Mutating a minibinder against ribose-5-phosphate isomerase B from Gemmatimonadota

Target sequence: MAHPGERIPIASDHAGFELKERLRTVLSEMGYSVDDIGTHSTASTDYPDYAHPLSQQVSDGAVQRGVLLCGTGLGMSYVANRYPGVRAAVSWSPEIAALARKHNDANVLVLPARFVSDEDAIAILRTWLETPFEGGRHQGRVAKIEQTNEHGDDTPGSGA

Starting binder: MSAKMMKAYMQGYESYFKDPEEKKLRDSLLKRLEELEAAGDEKGLKEHFEKMRKVALKVVKKNR

Backbone model:
């Protein structure tokens, strides 16, 4: 199936690096264009250095979805979910990835690289990419997430 | 957001800068970022990053 216009930014810290390299290949085989933000080696890095730029892209609306990886996924999710409009979901099984899409319109997949096998990560990724948001009553619930950000000027460097 | 993060932001859009003029624009934005970083101009960095984001959104929208 063609995915015109959807490019997928992907980023990890060092703990997620090897899985990220595997998933870049999987995404390309599925027909997506992939923009790799880093990291680019196993050398120790700080996860916010990669979460911030990806999260800003999704928050700006330039890309629809992105993928973040670190050891547990927790740090990546903390950073990503500070950005208006970003709904980052740490997913350790295809079932939670499907629900994150169906009910919560998750637009950033966060993978806990130390806690999932390559095979499970691939299944999670495919499920997340291919599962549509259901809308309906879930749309109103998701919209309420942004109510704490109505003015949008509470932090320097925040998007508009 | 640090200059390192701002550079990474532009790298995530690299494939959208397709024609030579767009690539020159990207390179110019990154060069100015490096100049502001070297000068320690934090206010200039923030203002420049807002410009970078606006340019990236235009290029992405054109080439999407």
């Amino acid at each position: 199936m063609a995915h015109p216009g959807e490019r997928i930014p992907i980023a990890s810290d060092h703990a997620g690096f090897e899985l990220k390299e595997r998933l870049r290949t999987v995404l390309s085989e599925m027909g997506y264009s992939v923009d790799d933000i880093g990291t680019h080696s196993t050398a120790s890095t700080d996860y916010p250095d990669y979460a911030h730029p990806l999260s800003q892209q999704v928050s700006d609306g330039a890309v629809q979805r992105g993928v973040l990886l670190c050891g547990t996924g927790l740090g990546m999710s903390y950073v990503a979910n500070r950005y208006p409009g970003v709904r980052a979901a740490v997913s350790w099984s295809p079932e939670i990835a499907a629900l994150a899409r169906k009910h919560n319109d998750a637009n950033v997949l966060v993978l806990p690289a130390r806690f999932v096998s390559d095979e499970d990560a691939i299944a999670i990724l495919r499920t997340w990419l291919e599962t549509p948001f259901e809308g309906g009553r879930h749309q109103g619930r998701v919209a309420k997430i942004e109510q704490t950000n109505e003015h949008g000027d509470d932090t320097p460097g925040s998007g508009a | 957001m640090s200059a390192k993060m701002m550079k990474a932001y532009m790298q995530g859009y690299e494939s959208y800068f397709k024609d030579p003029e767009e690539k020159k624009l990207r390179d110019s934005l990154l060069k100015r970022l490096e100049e502001l970083e070297a000068a320690g101009d934090e206010k200039g960095l923030k203002e420049h990053f807002e410009k970078m984001r606006k340019v990236a959104l235009k290029v992405v929208k054109k080439n999407r």

All structures and outcomes here come from computation, and no affinity was measured.

Mutant 1. A8K+L57M changed the starting binder in two places. In its first helix, A8 had rested on target P53, and in its third, L57 had lain against target D60 and A62. The pair improved predicted affinity and became the best design so far. K8 reached target I37, D49 and Y50 as well as P53, M57 kept the leucine's partners, and binder M1 gained contact with target Q56. Lysine's long carbon chain may have covered surface that alanine left bare, though neither mutation was tested alone.

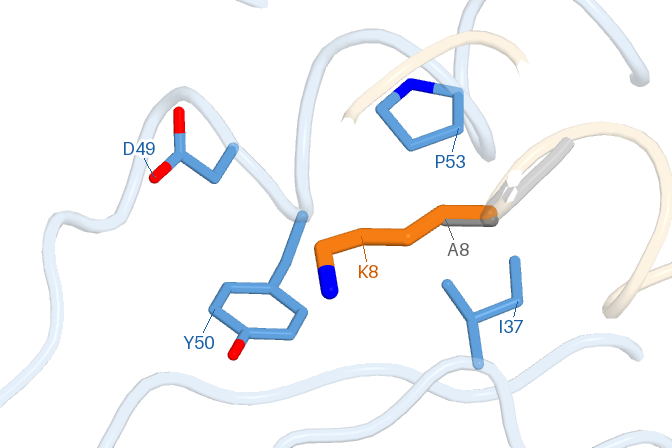
A8K beside target I37, D49, Y50 and P53, with the old side chain gray, the new one orange and target residues blue. Each close-up shows one of several predicted models, with close polar atoms joined by dashes; the text counts only contacts that most of the models share.

Mutant 2. K4M+K8P replaced two lysines in the first helix. K4 had formed a salt bridge with target D49, and K8 had lain across target I37, D49, Y50 and P53. The change was predicted to hurt binding badly, and no reliable complex emerged. Methionine cannot form a salt bridge and proline tends to break helices, so either could have been responsible.

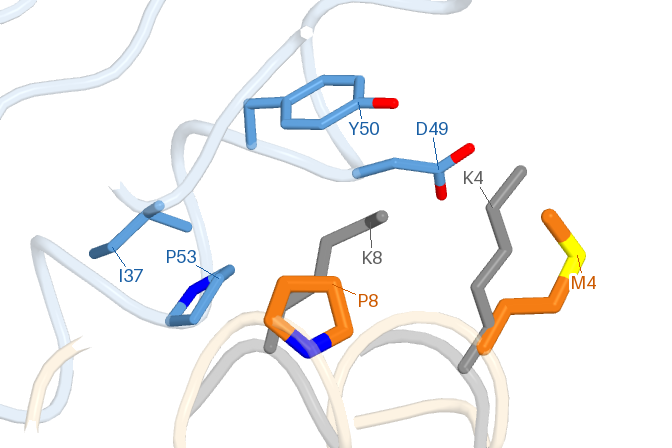
K4M+K8P with target I37, D49, Y50 and P53.

Mutant 3. Y13E+R64K altered Y13, which had leaned on target Q57 and A62, and the terminal R64, which had only grazed target G61 and A62. This form was expected to grip the target far less tightly, and its position was uncertain. A new negative charge near a surface that includes target D35 and D60 may have been unwelcome, but the mutations' effects could not be separated.

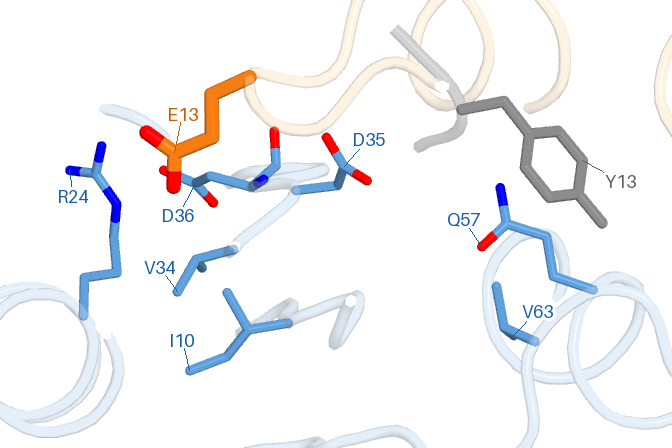
Y13E laid onto the earlier design's pose, with target residues including D35, D36, Q57 and V63.

Mutant 4. In Q11R+R64A, the binder's Q11 had touched target I37 and made hydrogen bonds to target H40 and the backbone of D36, while R64 had sat at the fringe of the interface. Predicted affinity fell sharply, with no dependable placement of the binder. The longer arginine may have fitted the glutamine's site poorly, although the loss of R64 could also have contributed.

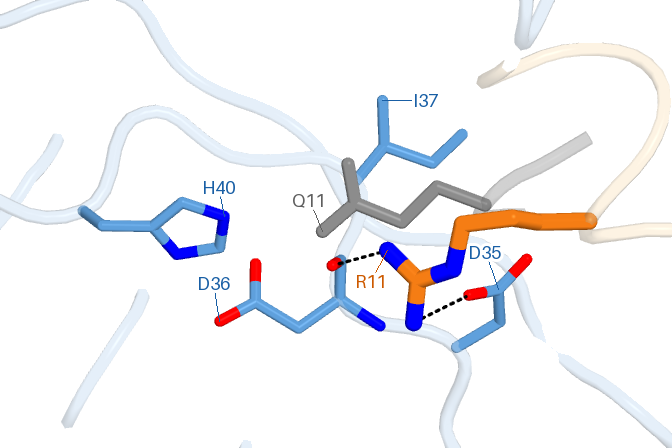
Q11R near target D35, D36, I37 and H40.

Mutant 5. K4L+R53F put hydrophobic side chains at two charged positions. K4 had paired with target D49, and R53, in the third helix, had lain against target Q56 and paired with D60. The change greatly hurt modelled binding and left the binder without a clear seat. Neither leucine nor phenylalanine can balance an aspartate's charge, so losing the salt bridges was a likely cause.

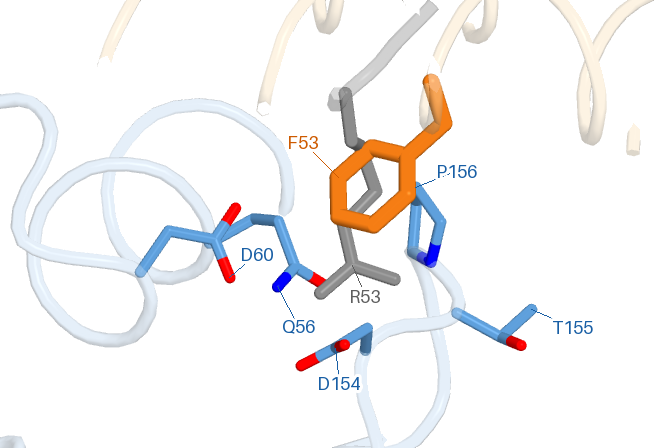
R53F with target Q56, D60, D154, T155 and P156.

Mutant 6. M5W+K8E involved neighboring turns of the first helix. M5 had nestled against target D49, H52 and P53, and K8 had shared D49 and P53 with it. This form was predicted to hold the target much more loosely, and no trustworthy pose was found. Glutamate could have repelled D49, and the rigid tryptophan could have crowded a spot that suited flexible methionine.

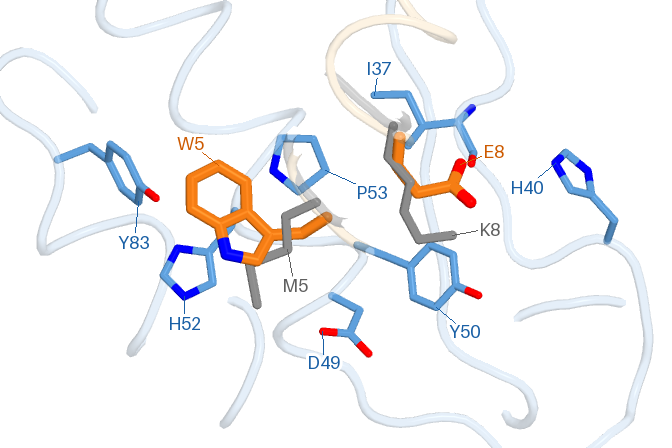
M5W+K8E among target residues including D49, Y50, H52 and P53.

Mutant 7. A38K lay in the binder's second helix, where the alanine had made no lasting contact with the target. It left predicted affinity about as it was and was not kept. The lysine found no steady partner either, presumably because this position lay away from the interface.

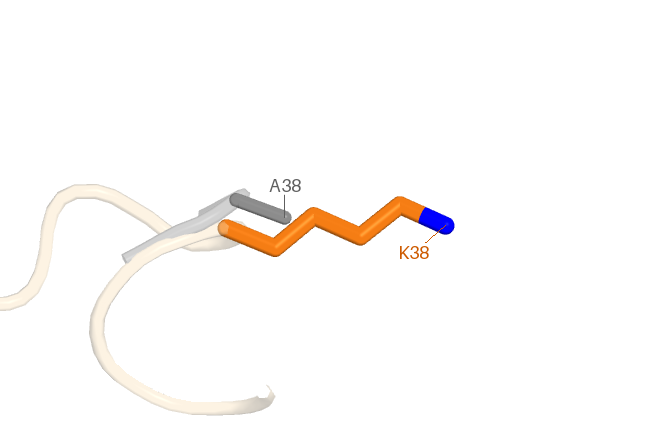
A38K, with no target residue close enough to be drawn.

Mutant 8. K8F+Q11H introduced rings at two binder positions that had both touched target I37. K8 had also reached target D49, Y50 and P53, and Q11 had hydrogen bonded to target D36 and H40. The change was computed to be very harmful to binding, and the complex could not be modelled with confidence. Stiff rings may have been unable to follow this surface as the flexible side chains had.

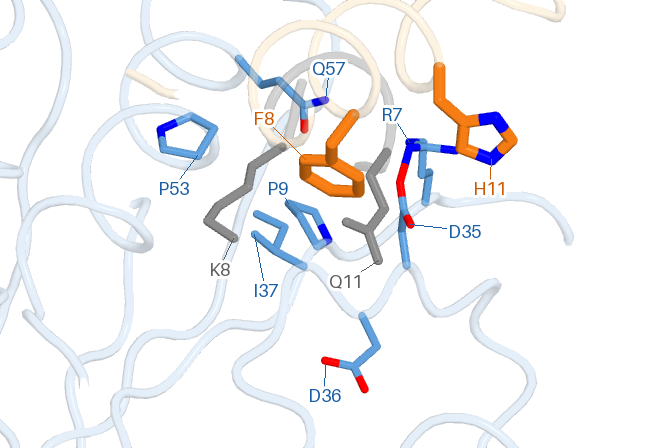
K8F+Q11H with target residues including D35, D36, I37 and P53.

Mutant 9. K8N+R53H shortened two basic side chains. K8 had covered the target patch around Y50 and P53, and R53 had contacted target Q56 and D60. The expected grip was far weaker, with no convincing binding pose. Asparagine offers little nonpolar surface, and histidine, being short and mostly uncharged, was probably a poor substitute in the salt bridge to D60.

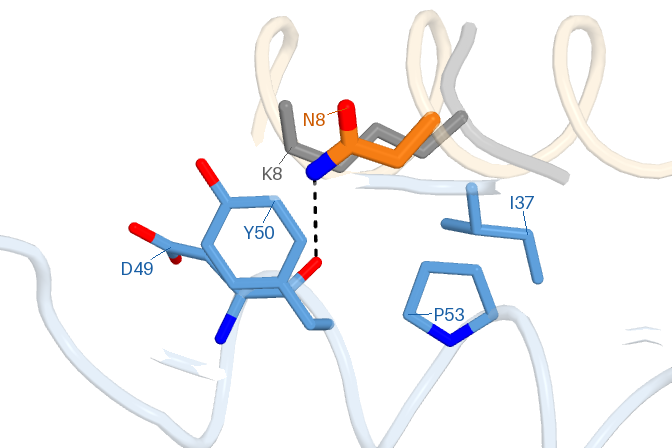
K8N beside target I37, D49, Y50 and P53.

Mutant 10. M5W+M57K exchanged two methionines. M5 had contacted target D49, H52 and P53, and M57 had rested on target D60 and A62. Predicted affinity dropped steeply, and the binder's placement was unreliable. Tryptophan at position 5 had now appeared in two much weaker mutants, which cast suspicion on its bulk, but each time a second mutation could have done the damage.

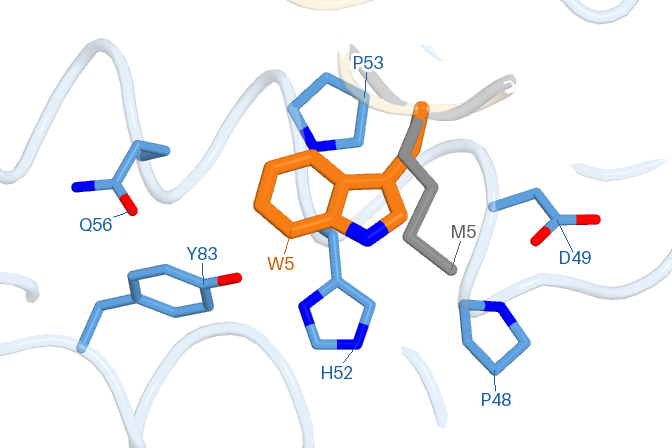
M5W with target P48, D49, H52, P53, Q56 and Y83.

Mutant 11. Q11P+R26Y combined a mutation at Q11, which had met target D36, I37 and H40, with one at R26, a second-helix residue with no regular target partner. The change hurt predicted binding and was dropped. Neither new residue made steady contact. Binder Y9 came off target P53 and binder V60 came off target A62, while binder K18 moved away from the like charge of target R7. Proline cannot make glutamine's hydrogen bonds and may have distorted the helix, though R26Y could have played a part.

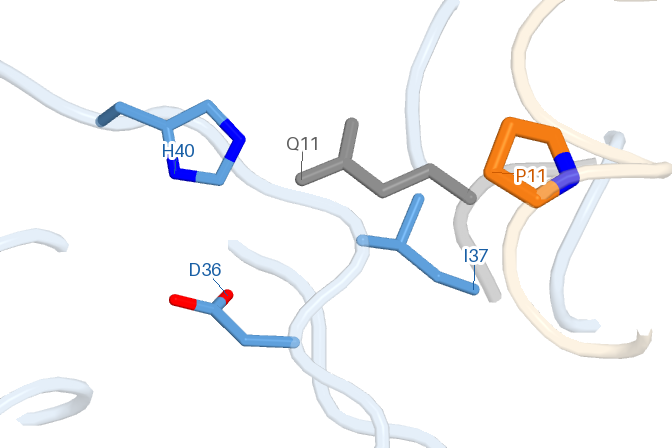
Q11P near target D36, I37 and H40.

Mutant 12. Y16E+R53V removed the binder's Y16, which had lain on target R7 and V63, along with R53, the partner of target Q56 and D60. This form was predicted to grip far less tightly and had no well-defined pose. Glutamate might have been expected to attract R7, but it lacks tyrosine's broad packing surface, and valine could not preserve the salt bridge to D60. Either loss might have sufficed.

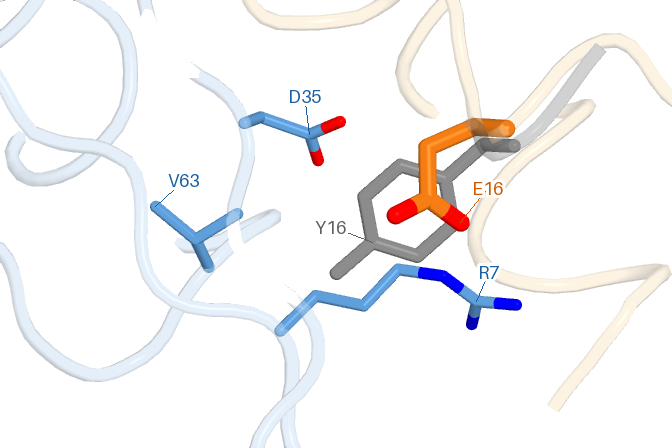
Y16E laid onto the earlier design's pose, with target R7, D35 and V63.

Mutant 13. K8I was a single mutation of the lysine that had spanned target I37, D49, Y50 and P53. It improved predicted affinity, giving a new best design so far that also retained M57. I8 gave up D49 but kept I37, Y50 and P53. A positive charge was evidently unnecessary here, and a compact hydrophobic side chain probably suited these largely nonpolar neighbors better.

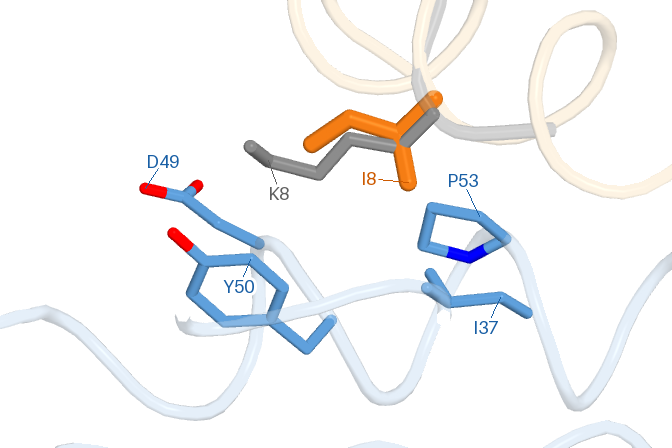
K8I against target I37, D49, Y50 and P53.

Mutant 14. Y13Q+V60E placed polar side chains at two binder positions facing target A62. Y13 had also touched target Q57. The change severely hurt computed binding, and no credible complex resulted. Glutamate at binder position 60 would have set a charge against a small nonpolar residue and near the target's own D60, a plausible cause that could not be separated from Y13Q.

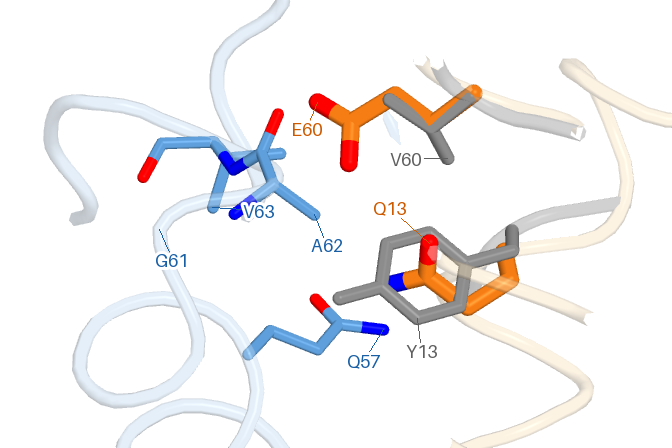
Y13Q+V60E laid onto the earlier design's pose, with target Q57, G61, A62 and V63.

Mutant 15. S15E enlarged a first-helix serine that had hydrogen bonded to target R7 and D35, both on strands. This form was expected to grip the target much less tightly. E15 made no steady contact with the target. Although glutamate can pair with arginine, it was probably too long for the site and repelled by D35, whereas the small, neutral hydroxyl could serve both oppositely charged partners.

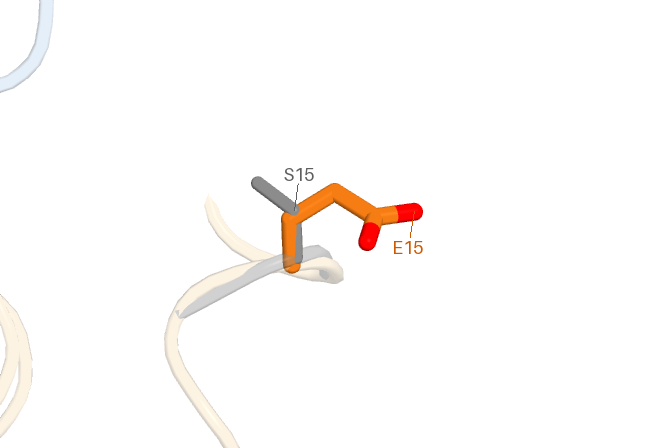
S15E with the old binder laid onto the new pose, and no target residue close enough to be drawn.

Mutant 16. Y13A+D27E trimmed the tyrosine that had rested on target Q57 and A62, and lengthened a second-helix aspartate that had no steady target contact. Predicted affinity rose greatly, and this became the best design so far. A13 only brushed Q57 and E27 stayed clear of the target, but other contacts shifted. Binder S15 added a backbone hydrogen bond to target R7, and binder Y16 gained a hydrogen bond to Q57. I8 traded target I37 for D49, M5 left target P53, and Y9 lost its backbone hydrogen bond to Q57. Removing the ring may have let the helix settle differently, in a way the longer, polar glutamate and glutamine did not allow. However, no mutation at position 13 was tested alone, and D27E may share the credit.

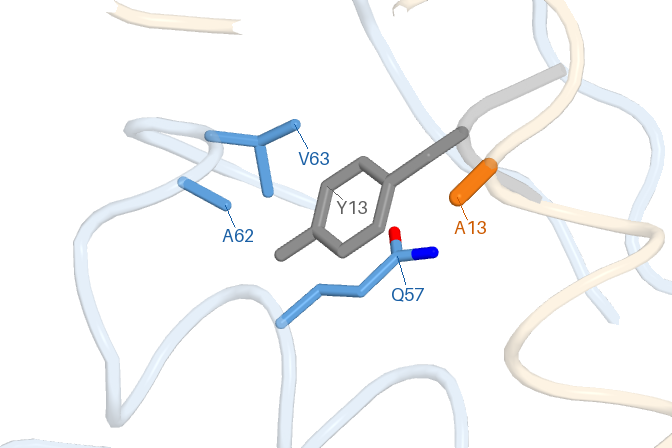
Y13A beside target Q57, A62 and V63.

Mutant 17. Y9W enlarged the binder ring that had lain across target P53, Q56 and Q57. The change was predicted to hurt binding greatly, and the binder could no longer be placed reliably. This central site apparently needed more than just an aromatic residue, with tryptophan perhaps too wide to lie against the target helix.

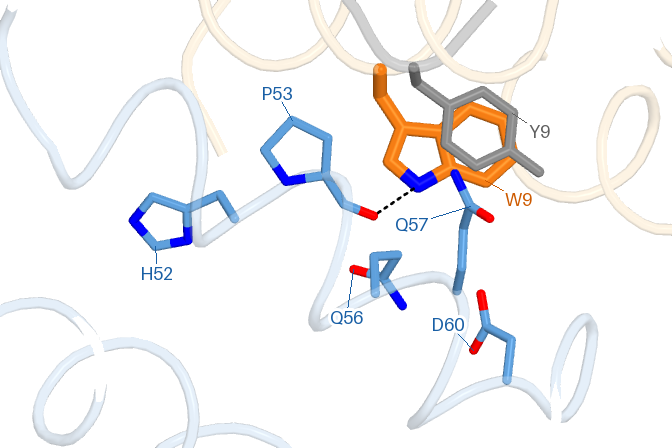
Y9W with target H52, P53, Q56, Q57 and D60.

Mutant 18. I8T altered the isoleucine that now sat on target D49, Y50 and P53. This form had a far weaker predicted grip and no dependable pose. Threonine is branched like isoleucine but smaller and polar, so the loss pointed to a need for nonpolar surface at this position.

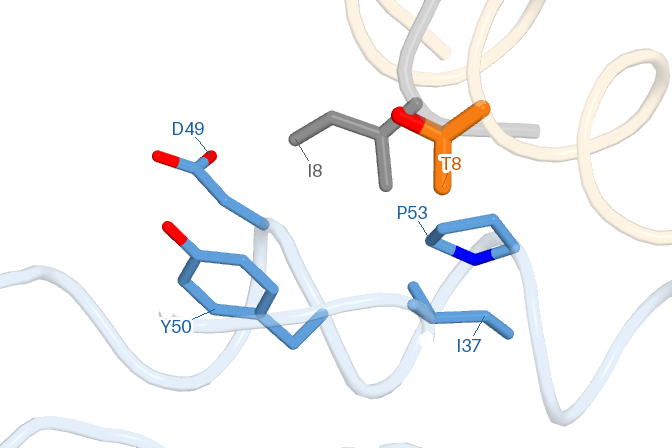
I8T next to target I37, D49, Y50 and P53.

The best design overall was mutant 16, which carried A8I+Y13A+D27E+L57M relative to the start. It was predicted to bind far better than the starting binder, with a confidently modelled interface.

Final binder: MSAKMMKIYMQGAESYFKDPEEKKLRESLLKRLEELEAAGDEKGLKEHFEKMRKVAMKVVKKNR

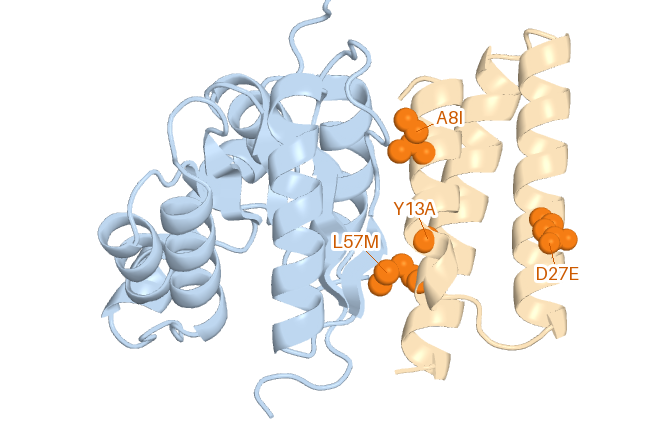
The whole final complex, with the target pale blue, the binder pale orange and the side chains that differ from the start as orange spheres.

For this target, the predictions favor a binder whose first helix covers target P48 to Q57 and reaches R7 and D35, while its third helix meets Q56 and D60 to A62. The clearest preferences came from single mutations. Binder position 8 favors a medium-sized aliphatic side chain such as isoleucine over lysine or threonine. Position 9 favors tyrosine over the larger tryptophan, and position 15 favors a small, neutral hydrogen-bonding serine over glutamate.

Paired mutations give less certain guidance. They support keeping K4 and R53 for salt bridges to target D49 and D60, a flexible M5 against target H52, and an aromatic Y16 on target R7 and V63. They also favor a small residue at position 13, and nonpolar M57 and V60 over target A62. The predictions argue against prolines in the first helix, oversized rings at positions 5, 8 and 9, and new acidic side chains facing the target's aspartates.